Scientist: The target is a Cyanovirin-N domain-containing protein from Sporothrix.

Target sequence: MPAFKLTTTTAALAGLLFSAPAMATFTNSCRNICIASDSSNILVTECLISGGNNGNPNDQQYQWAELDLNKILGYRSPEFLTYTENGDFSVNNVPCFLCSMSGSTIDCTCSGGKVSADLNTYIDDATGVLCFADDQFGPICGVPSSRTC

Starting minibinder sequence: NEEFEKYLKAMEILKEAVEEELAEAKSSGSSSSKIRSLEELKSEIQEFLRNPDEDKAEDAFQRAVSRFQLIL

Predicted starting complex, target first:
């Protein structure tokens, strides 16, 4: 046992093993999820603002929220749709278009073929607003929306 | 013309998506009106690609995408 490496090994283990799993889970508190009918890049869903405790409190408040996914998704040819800050995966339906939601998964047609990504990996409901779950570079959030699904 | 080439490529990809959907619609027994709408859209895309109009490429692509979305 190398004595002066013991604390380094422990610190490296802790640092490597406990990168917090960013469990973005917007579908736990958002419902009626779609991509806006006039775009390929705007996520729209109805998200809980308050009263999201267990049971069925009649005082739950929801608002429609939207997030421009160009802020967090990029197309990596030929079959990758993945996190990319300001990745611009669909600017005026290029390179990706015909996007739709299936649960938490976005499916698109892109220049290299069909792609998908699980948006629960990236997006949280922050009190009725959709935000990227990892804010190391400052918050990346959408706004309340007049769109519906 | 970089913008024109971008929309020309996108229109080619859209044509392939429409052709795939048309084949699926025929094999799964979709309504005749859906199949006809897909055939008409495919024909319009092919007409554009046969004689591409640089000035209208963006509008043609966006209209075709919108029509396809309405059919789906």
């Amino acid at each position: 046992m190398p004595a002066f490496k013991l604390t380094t090994t422990t610190a490296a283990l802790a640092g490597l093993l406990f990168s917090a799993p960013a469990m973005a889970t917007f579908t736990n508190s958002c419902r009626n999820i779609c991509i806006a009918s006039d775009s390929s890049n705007i996520l729209v869903t109805e998200c809980l603002i308050s009263g999201g405790n267990n049971g069925n409190p009649n005082d739950q408040q929801y608002q429609w929220a939207e997030l421009d996914l160009n802020k967090i998704l990029g197309y990596r040819s030929p079959e990758f749709l993945t996190y990319t800050e300001n990745g611009d995966f669909s600017v005026n339906n290029v390179p990706c278009f015909l996007c739709s939601m299936s649960g938490s998964t976005i499916d698109c047609t892109c220049s290299g073929g069909k792609v998908s990504a699980d948006l629960n990996t990236y997006i949280d409901d922050a009190t009725g607003v959709l935000c990227f779950a990892d804010d190391q570079f400052g918050p990346i959030c959408g706004v309340p929306s007049s769109r519906t699904c | 013309n970089e913008e024109f080439e971008k929309y020309l490529k996108a229109m080619e990809i859209l044509k392939e998506a429409v052709e795939e959907e048309l084949a699926e619609a025929k094999s799964s027994g979709s309504s005749s009106s859906k199949i006809r709408s897909l055939e008409e859209l495919k024909s319009e895309i092919q007409e554009f690609l046969r004689n591409p109009d640089e000035d209208k490429a963006e509008d043609a692509f966006q209209r075709a995408v919108s029509r396809f979305q309405l059919i789906l």

All structures, and all verdicts on binding, are computed rather than measured.

How does Q62N, in the binder's third helix, look for binding?

Colleague: Unremarkable, with predicted binding about unchanged. The starting design has no reliable placement on the target. The shorter amide of N62 does hydrogen-bond to target N93, but brings no advantage, so the starting design remains the parent sequence.

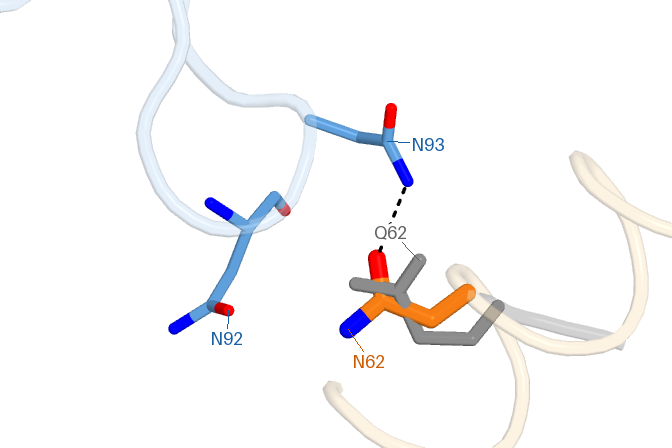
Q62N near target N92 and N93, with the old side chain gray, the new one orange and target residues blue. Dashes in these pictures mark polar contacts in a single prediction; the text follows the consensus of the predictions, so the two can differ.

Scientist: Does F61Y, next door, bring stronger binding than the parent sequence?

Colleague: No, predicted binding weakens, so F61 stays. Tyrosine adds a hydroxyl that could be costly to bury, but neither version docks convincingly, so contacts cannot settle the cause.

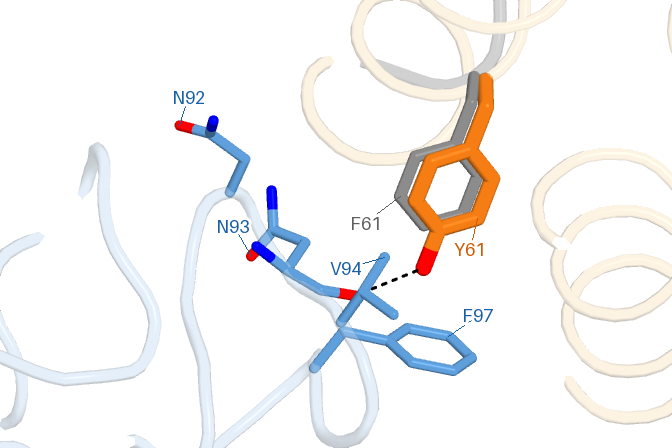
F61Y with target N92, N93, V94 and F97.

Scientist: Is F68L/L72I better, worse or a tie?

Colleague: A predicted tie, and it is not kept. Where the parent had no settled position, L68 in the third helix rests against target L98. I72, at the binder's tail, finds no lasting partner.

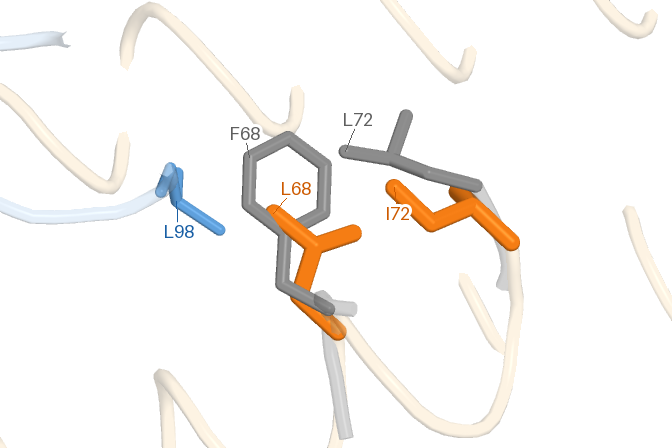
F68L/L72I with target L98.

Scientist: Does Q62R raise, lower or preserve binding?

Colleague: It lowers predicted binding, so Q62 stays. A long, charged side chain may suit this spot less than a neutral amide, though the binding mode is uncertain with either.

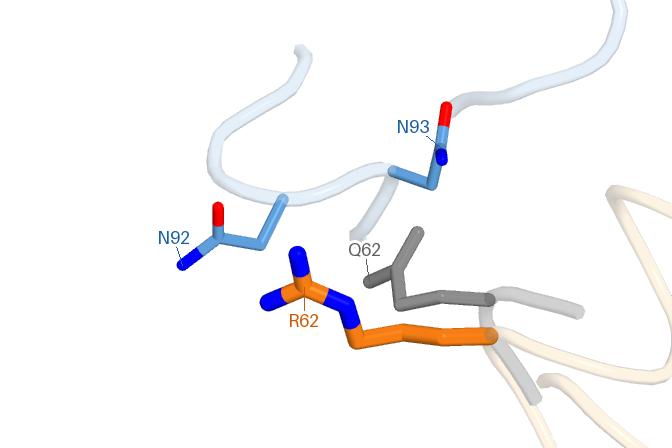
Q62R with target N92 and N93.

Scientist: Gain, loss or no change from I13L/L14F in the first helix?

Colleague: A predicted loss, and the pair is dropped. Both positions remain hydrophobic, one reshaped and one enlarged. Without a trustworthy arrangement before or after, neither can be singled out.

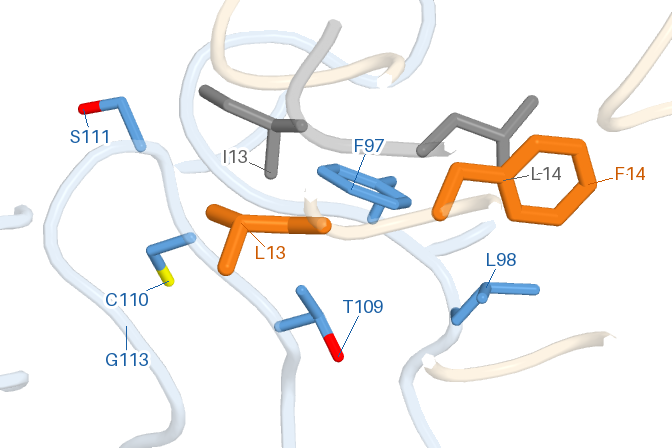
I13L/L14F with target F97, L98 and T109 through S111.

Scientist: What is the outlook for A10M, also in the first helix?

Colleague: Promising: predicted binding improves, and this becomes the parent sequence. The binder now has a defined placement, with M10 nestled against target V94, P95, F97 and S111. Long, flexible methionine probably fills a largely hydrophobic patch that alanine is too short to cover.

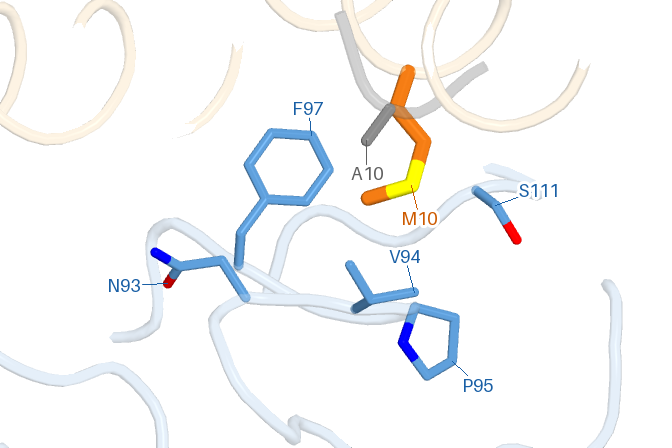
A10M with target V94, P95, F97 and S111.

Scientist: Does A17F, farther along that helix, strengthen binding?

Colleague: No, binding is predicted to weaken, and we discard it. A17 only grazes target L98, and with F17 the docking becomes uncertain. There may be too little room for a ring.

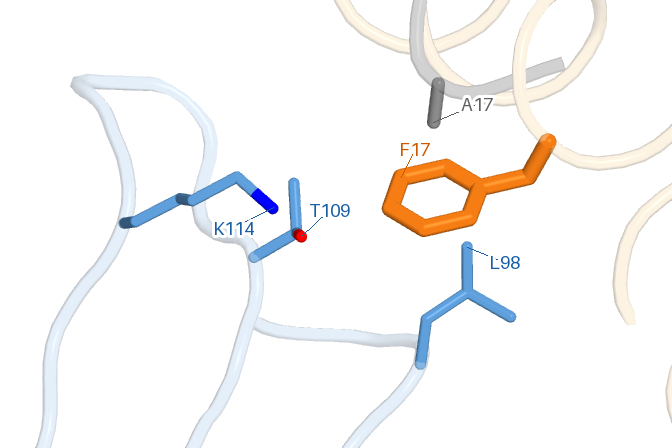
A17F with target L98, T109 and K114.

Scientist: Would you tag Y7L as better, worse or a tie?

Colleague: A tie in the predictions, so Y7 stays. This first-helix tyrosine lies against target V94, which leucine only brushes. Binder K6 also loses its packing on V94, and binder E20 its salt bridge to target K114. Binder Q62 gains contact with target N92, perhaps compensating.

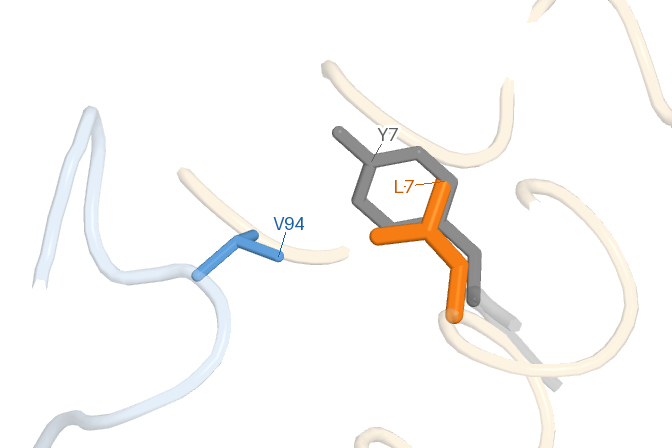
Y7L with target V94.

Scientist: Is binding raised, lowered or preserved by A17V/Q69K?

Colleague: Raised, as modelled, and both substitutions enter the parent sequence. V17 keeps a light touch on target L98 and adds one on T109. In the third helix, Q69 only skimmed target S37, S39, S40 and L98, whereas K69 hydrogen-bonds to the S39 backbone and packs against L98. Binder I13 loses its packing on target F97. Lysine's polar tip and hydrocarbon stem may both help, but the credit belongs to the pair.

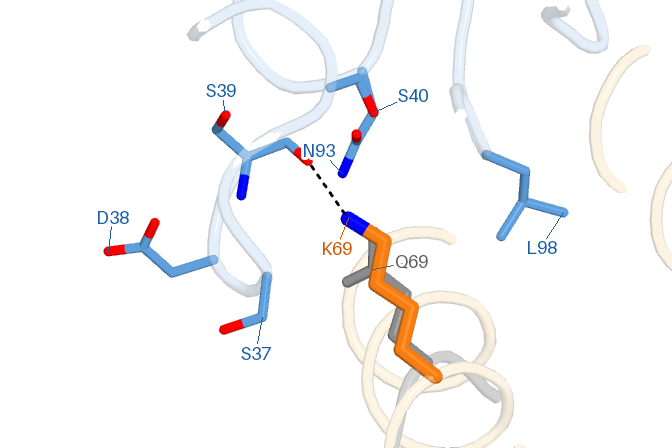
Q69K with target S37 through S40 and L98.

Scientist: Gain, loss or no change from Y7F?

Colleague: No change is predicted, and Y7 remains. Either ring sits against target V94, suggesting the hydroxyl contributes little.

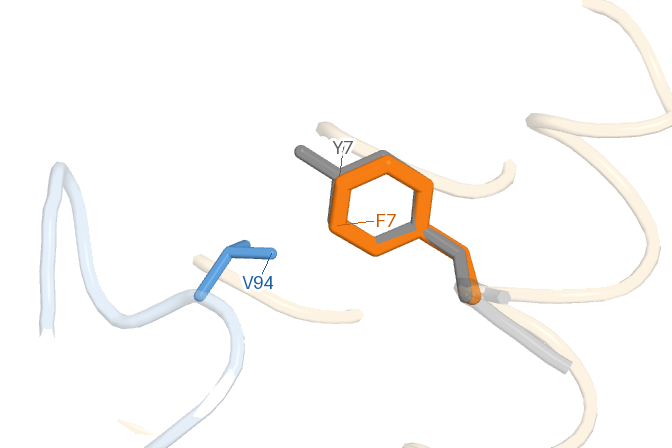
Y7F with target V94.

Scientist: How does M10F/F61Y look?

Colleague: Very poor; predicted binding deteriorates sharply, and the pair is rejected. In the parent, M10 covers target V94, P95, F97 and S111, while F61 meets target N93 and F97. The variant has no dependable placement. A rigid ring may fit badly at position 10, but F61Y was already unfavorable alone, so M10F cannot be assigned the blame.

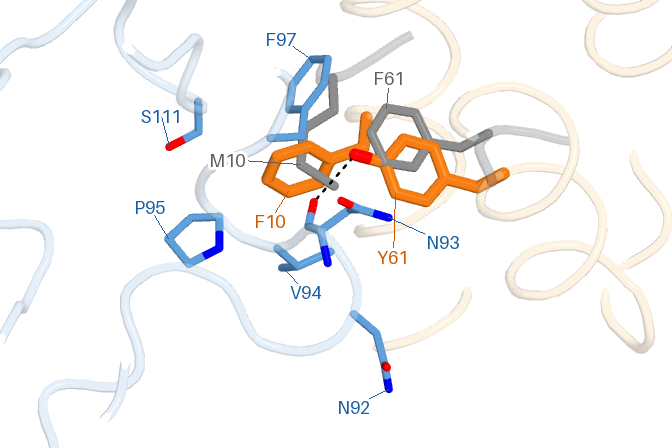
M10F/F61Y with target N93, V94, P95, F97 and S111.

Scientist: Does M10S bind more strongly than the parent sequence?

Colleague: No, it is expected to bind more weakly, so M10 stays. Small, polar serine hardly reaches the target residues that methionine covers. Like the comparison with alanine, this suggests the patch needs hydrophobic bulk.

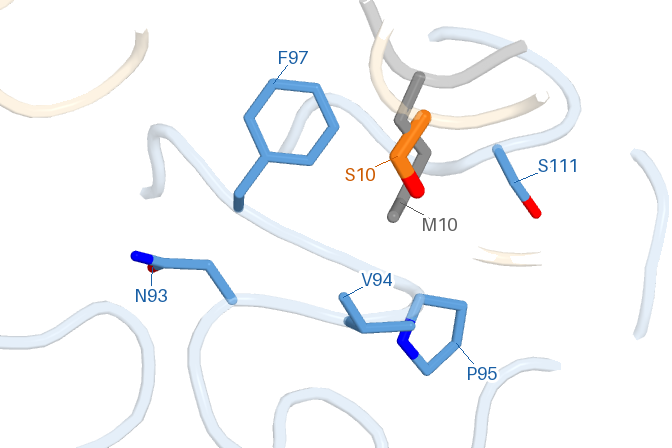
M10S with target V94, P95, F97 and S111.

Scientist: Better, worse or a tie for I13S/V65L?

Colleague: Far better by prediction, making it the new parent sequence. I13 leaned on target S111, whereas S13 hydrogen-bonds to the backbone of target C110 and S111. In the third helix, the longer L65 packs against target N93, F97 and L98, which valine only grazed. Binder V17 settles onto target T109, though binder K69 loses its bond to target S39. Less bulk on one helix and more reach on the other may seat the binder more closely, but their shares are unresolved.

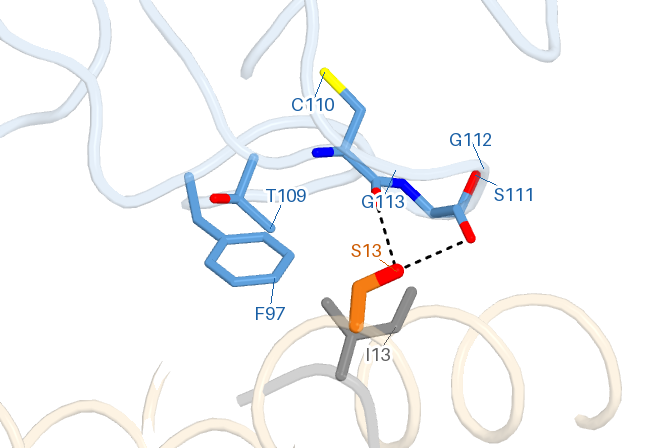
I13S with target F97 and T109 through G113.

Scientist: Does Q62G/F68P raise, lower or preserve binding?

Colleague: The prediction is that it lowers it, so neither is adopted. Q62 hydrogen-bonds to the target's N92 backbone and to N93, and F68 rests on target L98. Neither replacement holds a contact, and binder K69 also leaves L98. Glycine and proline both tend to destabilize helices, which may add to the cost.

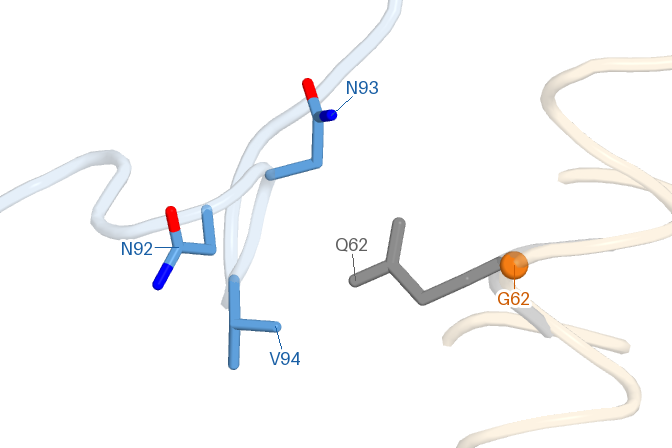
Q62G with target N92, N93 and V94.

Scientist: Gain, loss or no change from S13A?

Colleague: No computed change, and S13 stays. Alanine gives up the hydrogen bonds to target C110 and S111, making only glancing contact with target F97, T109 and C110. Those bonds therefore seem dispensable, and small size may matter more here.

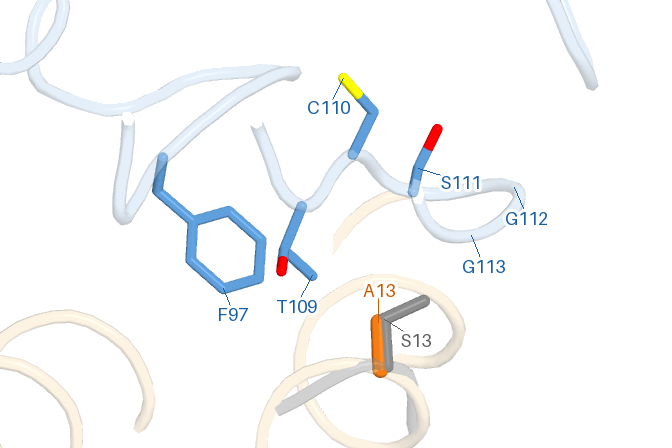
S13A with target F97 and T109 through S111.

Scientist: How does K6H, early in the first helix, look for binding?

Colleague: Poor; modelled binding deteriorates, so K6 is retained. Lysine lies against target V94, while histidine only skims V94 and S111. The flexible hydrocarbon stem probably covers valine better than a shorter, polar ring.

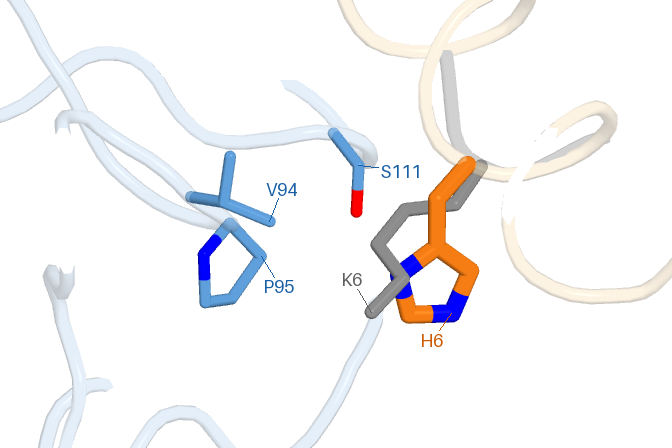
K6H with target V94, P95 and S111.

Scientist: Does E20D, in the same helix, bring stronger binding?

Colleague: No; predicted binding roughly matches the parent, which keeps E20. Both acids form a salt bridge with target K114, whose flexibility may absorb the difference in length.

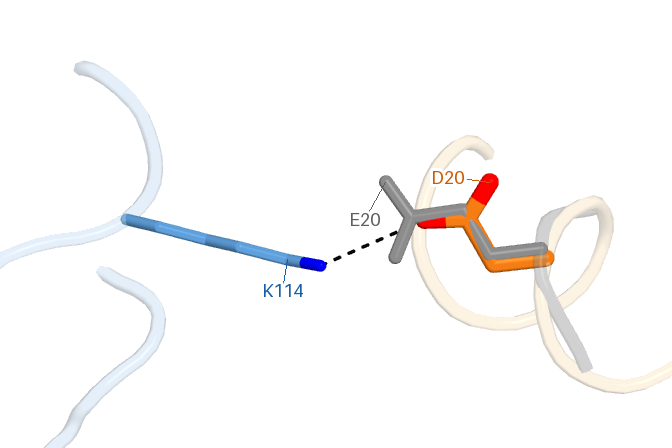
E20D with target K114.

Scientist: Which tag fits F61L/L65V: better, worse or tie?

Colleague: Worse, according to the predictions, so it is set aside. F61 packs against target F97, but L61 merely brushes target N93. V65 still meets target F97 and L98 while losing N93. Shrinking both residues probably loosens the packing in this area, though their effects cannot be separated.

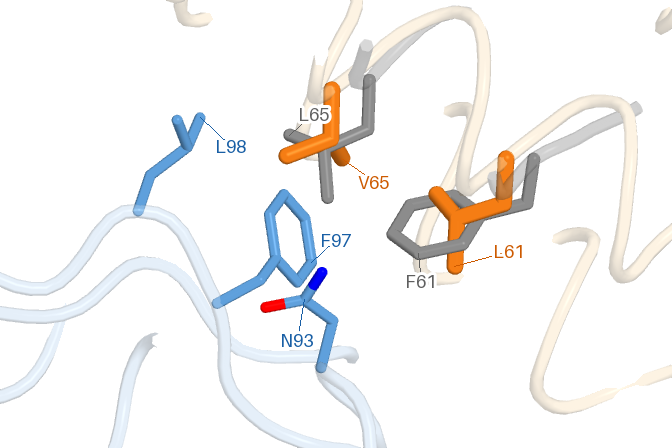
F61L/L65V with target N93, F97 and L98.

Scientist: Does F68Y raise, lower or preserve binding?

Colleague: It preserves predicted binding, and F68 stays. Both rings rest on target L98, and the hydroxyl offers no evident benefit.

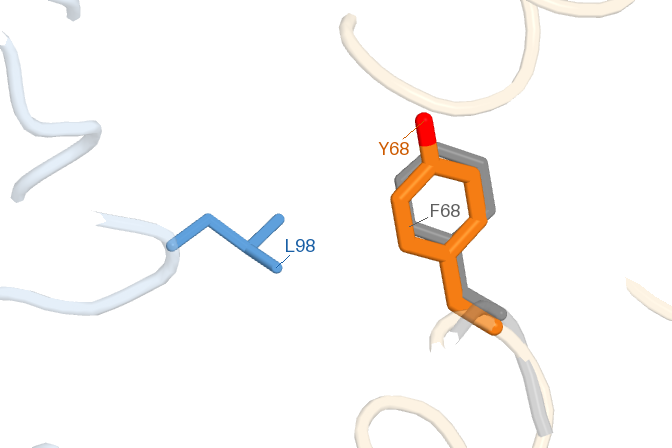
F68Y with target L98.

Scientist: Which design comes out best overall?

Colleague: The one carrying A10M/I13S/A17V/V65L/Q69K. It has a confidently modelled interface and is predicted to bind far better than the start.

Final sequence: NEEFEKYLKMMESLKEVVEEELAEAKSSGSSSSKIRSLEELKSEIQEFLRNPDEDKAEDAFQRALSRFKLIL

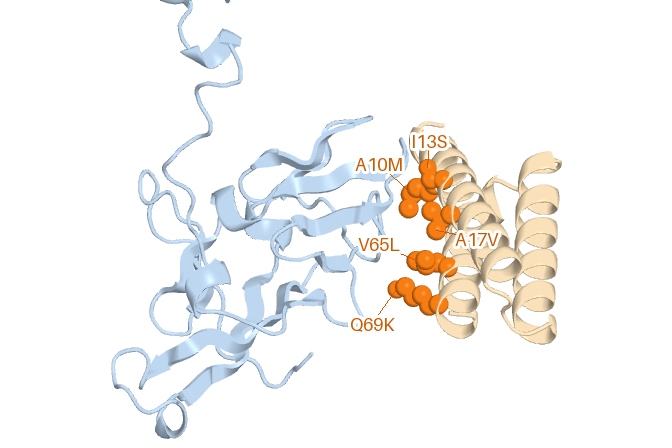
The final complex, with the target pale blue, the binder pale orange and side chains that differ from the start as orange spheres.

Scientist: What does this target want from a binder?

Colleague: The predictions favor hydrophobic cover for the target loop bearing V94, P95, F97 and L98, supplied by the binder's first and third helices. Methionine at binder position 10 has the clearest individual support. Binder L14, F61 and L65 join it around target F97, binder K6 and Y7 cover target V94, and binder F68 and K69 cover target L98. Positions 7 and 68 tolerate phenylalanine, tyrosine or leucine, although leucine at 68 appears only in an early pair.

Beside target T109 through S111, the predictions favor modest side chains: serine or alanine at binder position 13 and valine at 17, with binder K9 also against S111. The polar partners are an amide at binder position 62 for target N92 and N93, and an acid at 20 for target K114.

They disfavor a small residue at binder position 10, histidine at 6, phenylalanine at 17, tyrosine at 61 and arginine at 62. Paired substitutions also caution against shrinking 61 and 65 together, or putting glycine and proline into the third helix.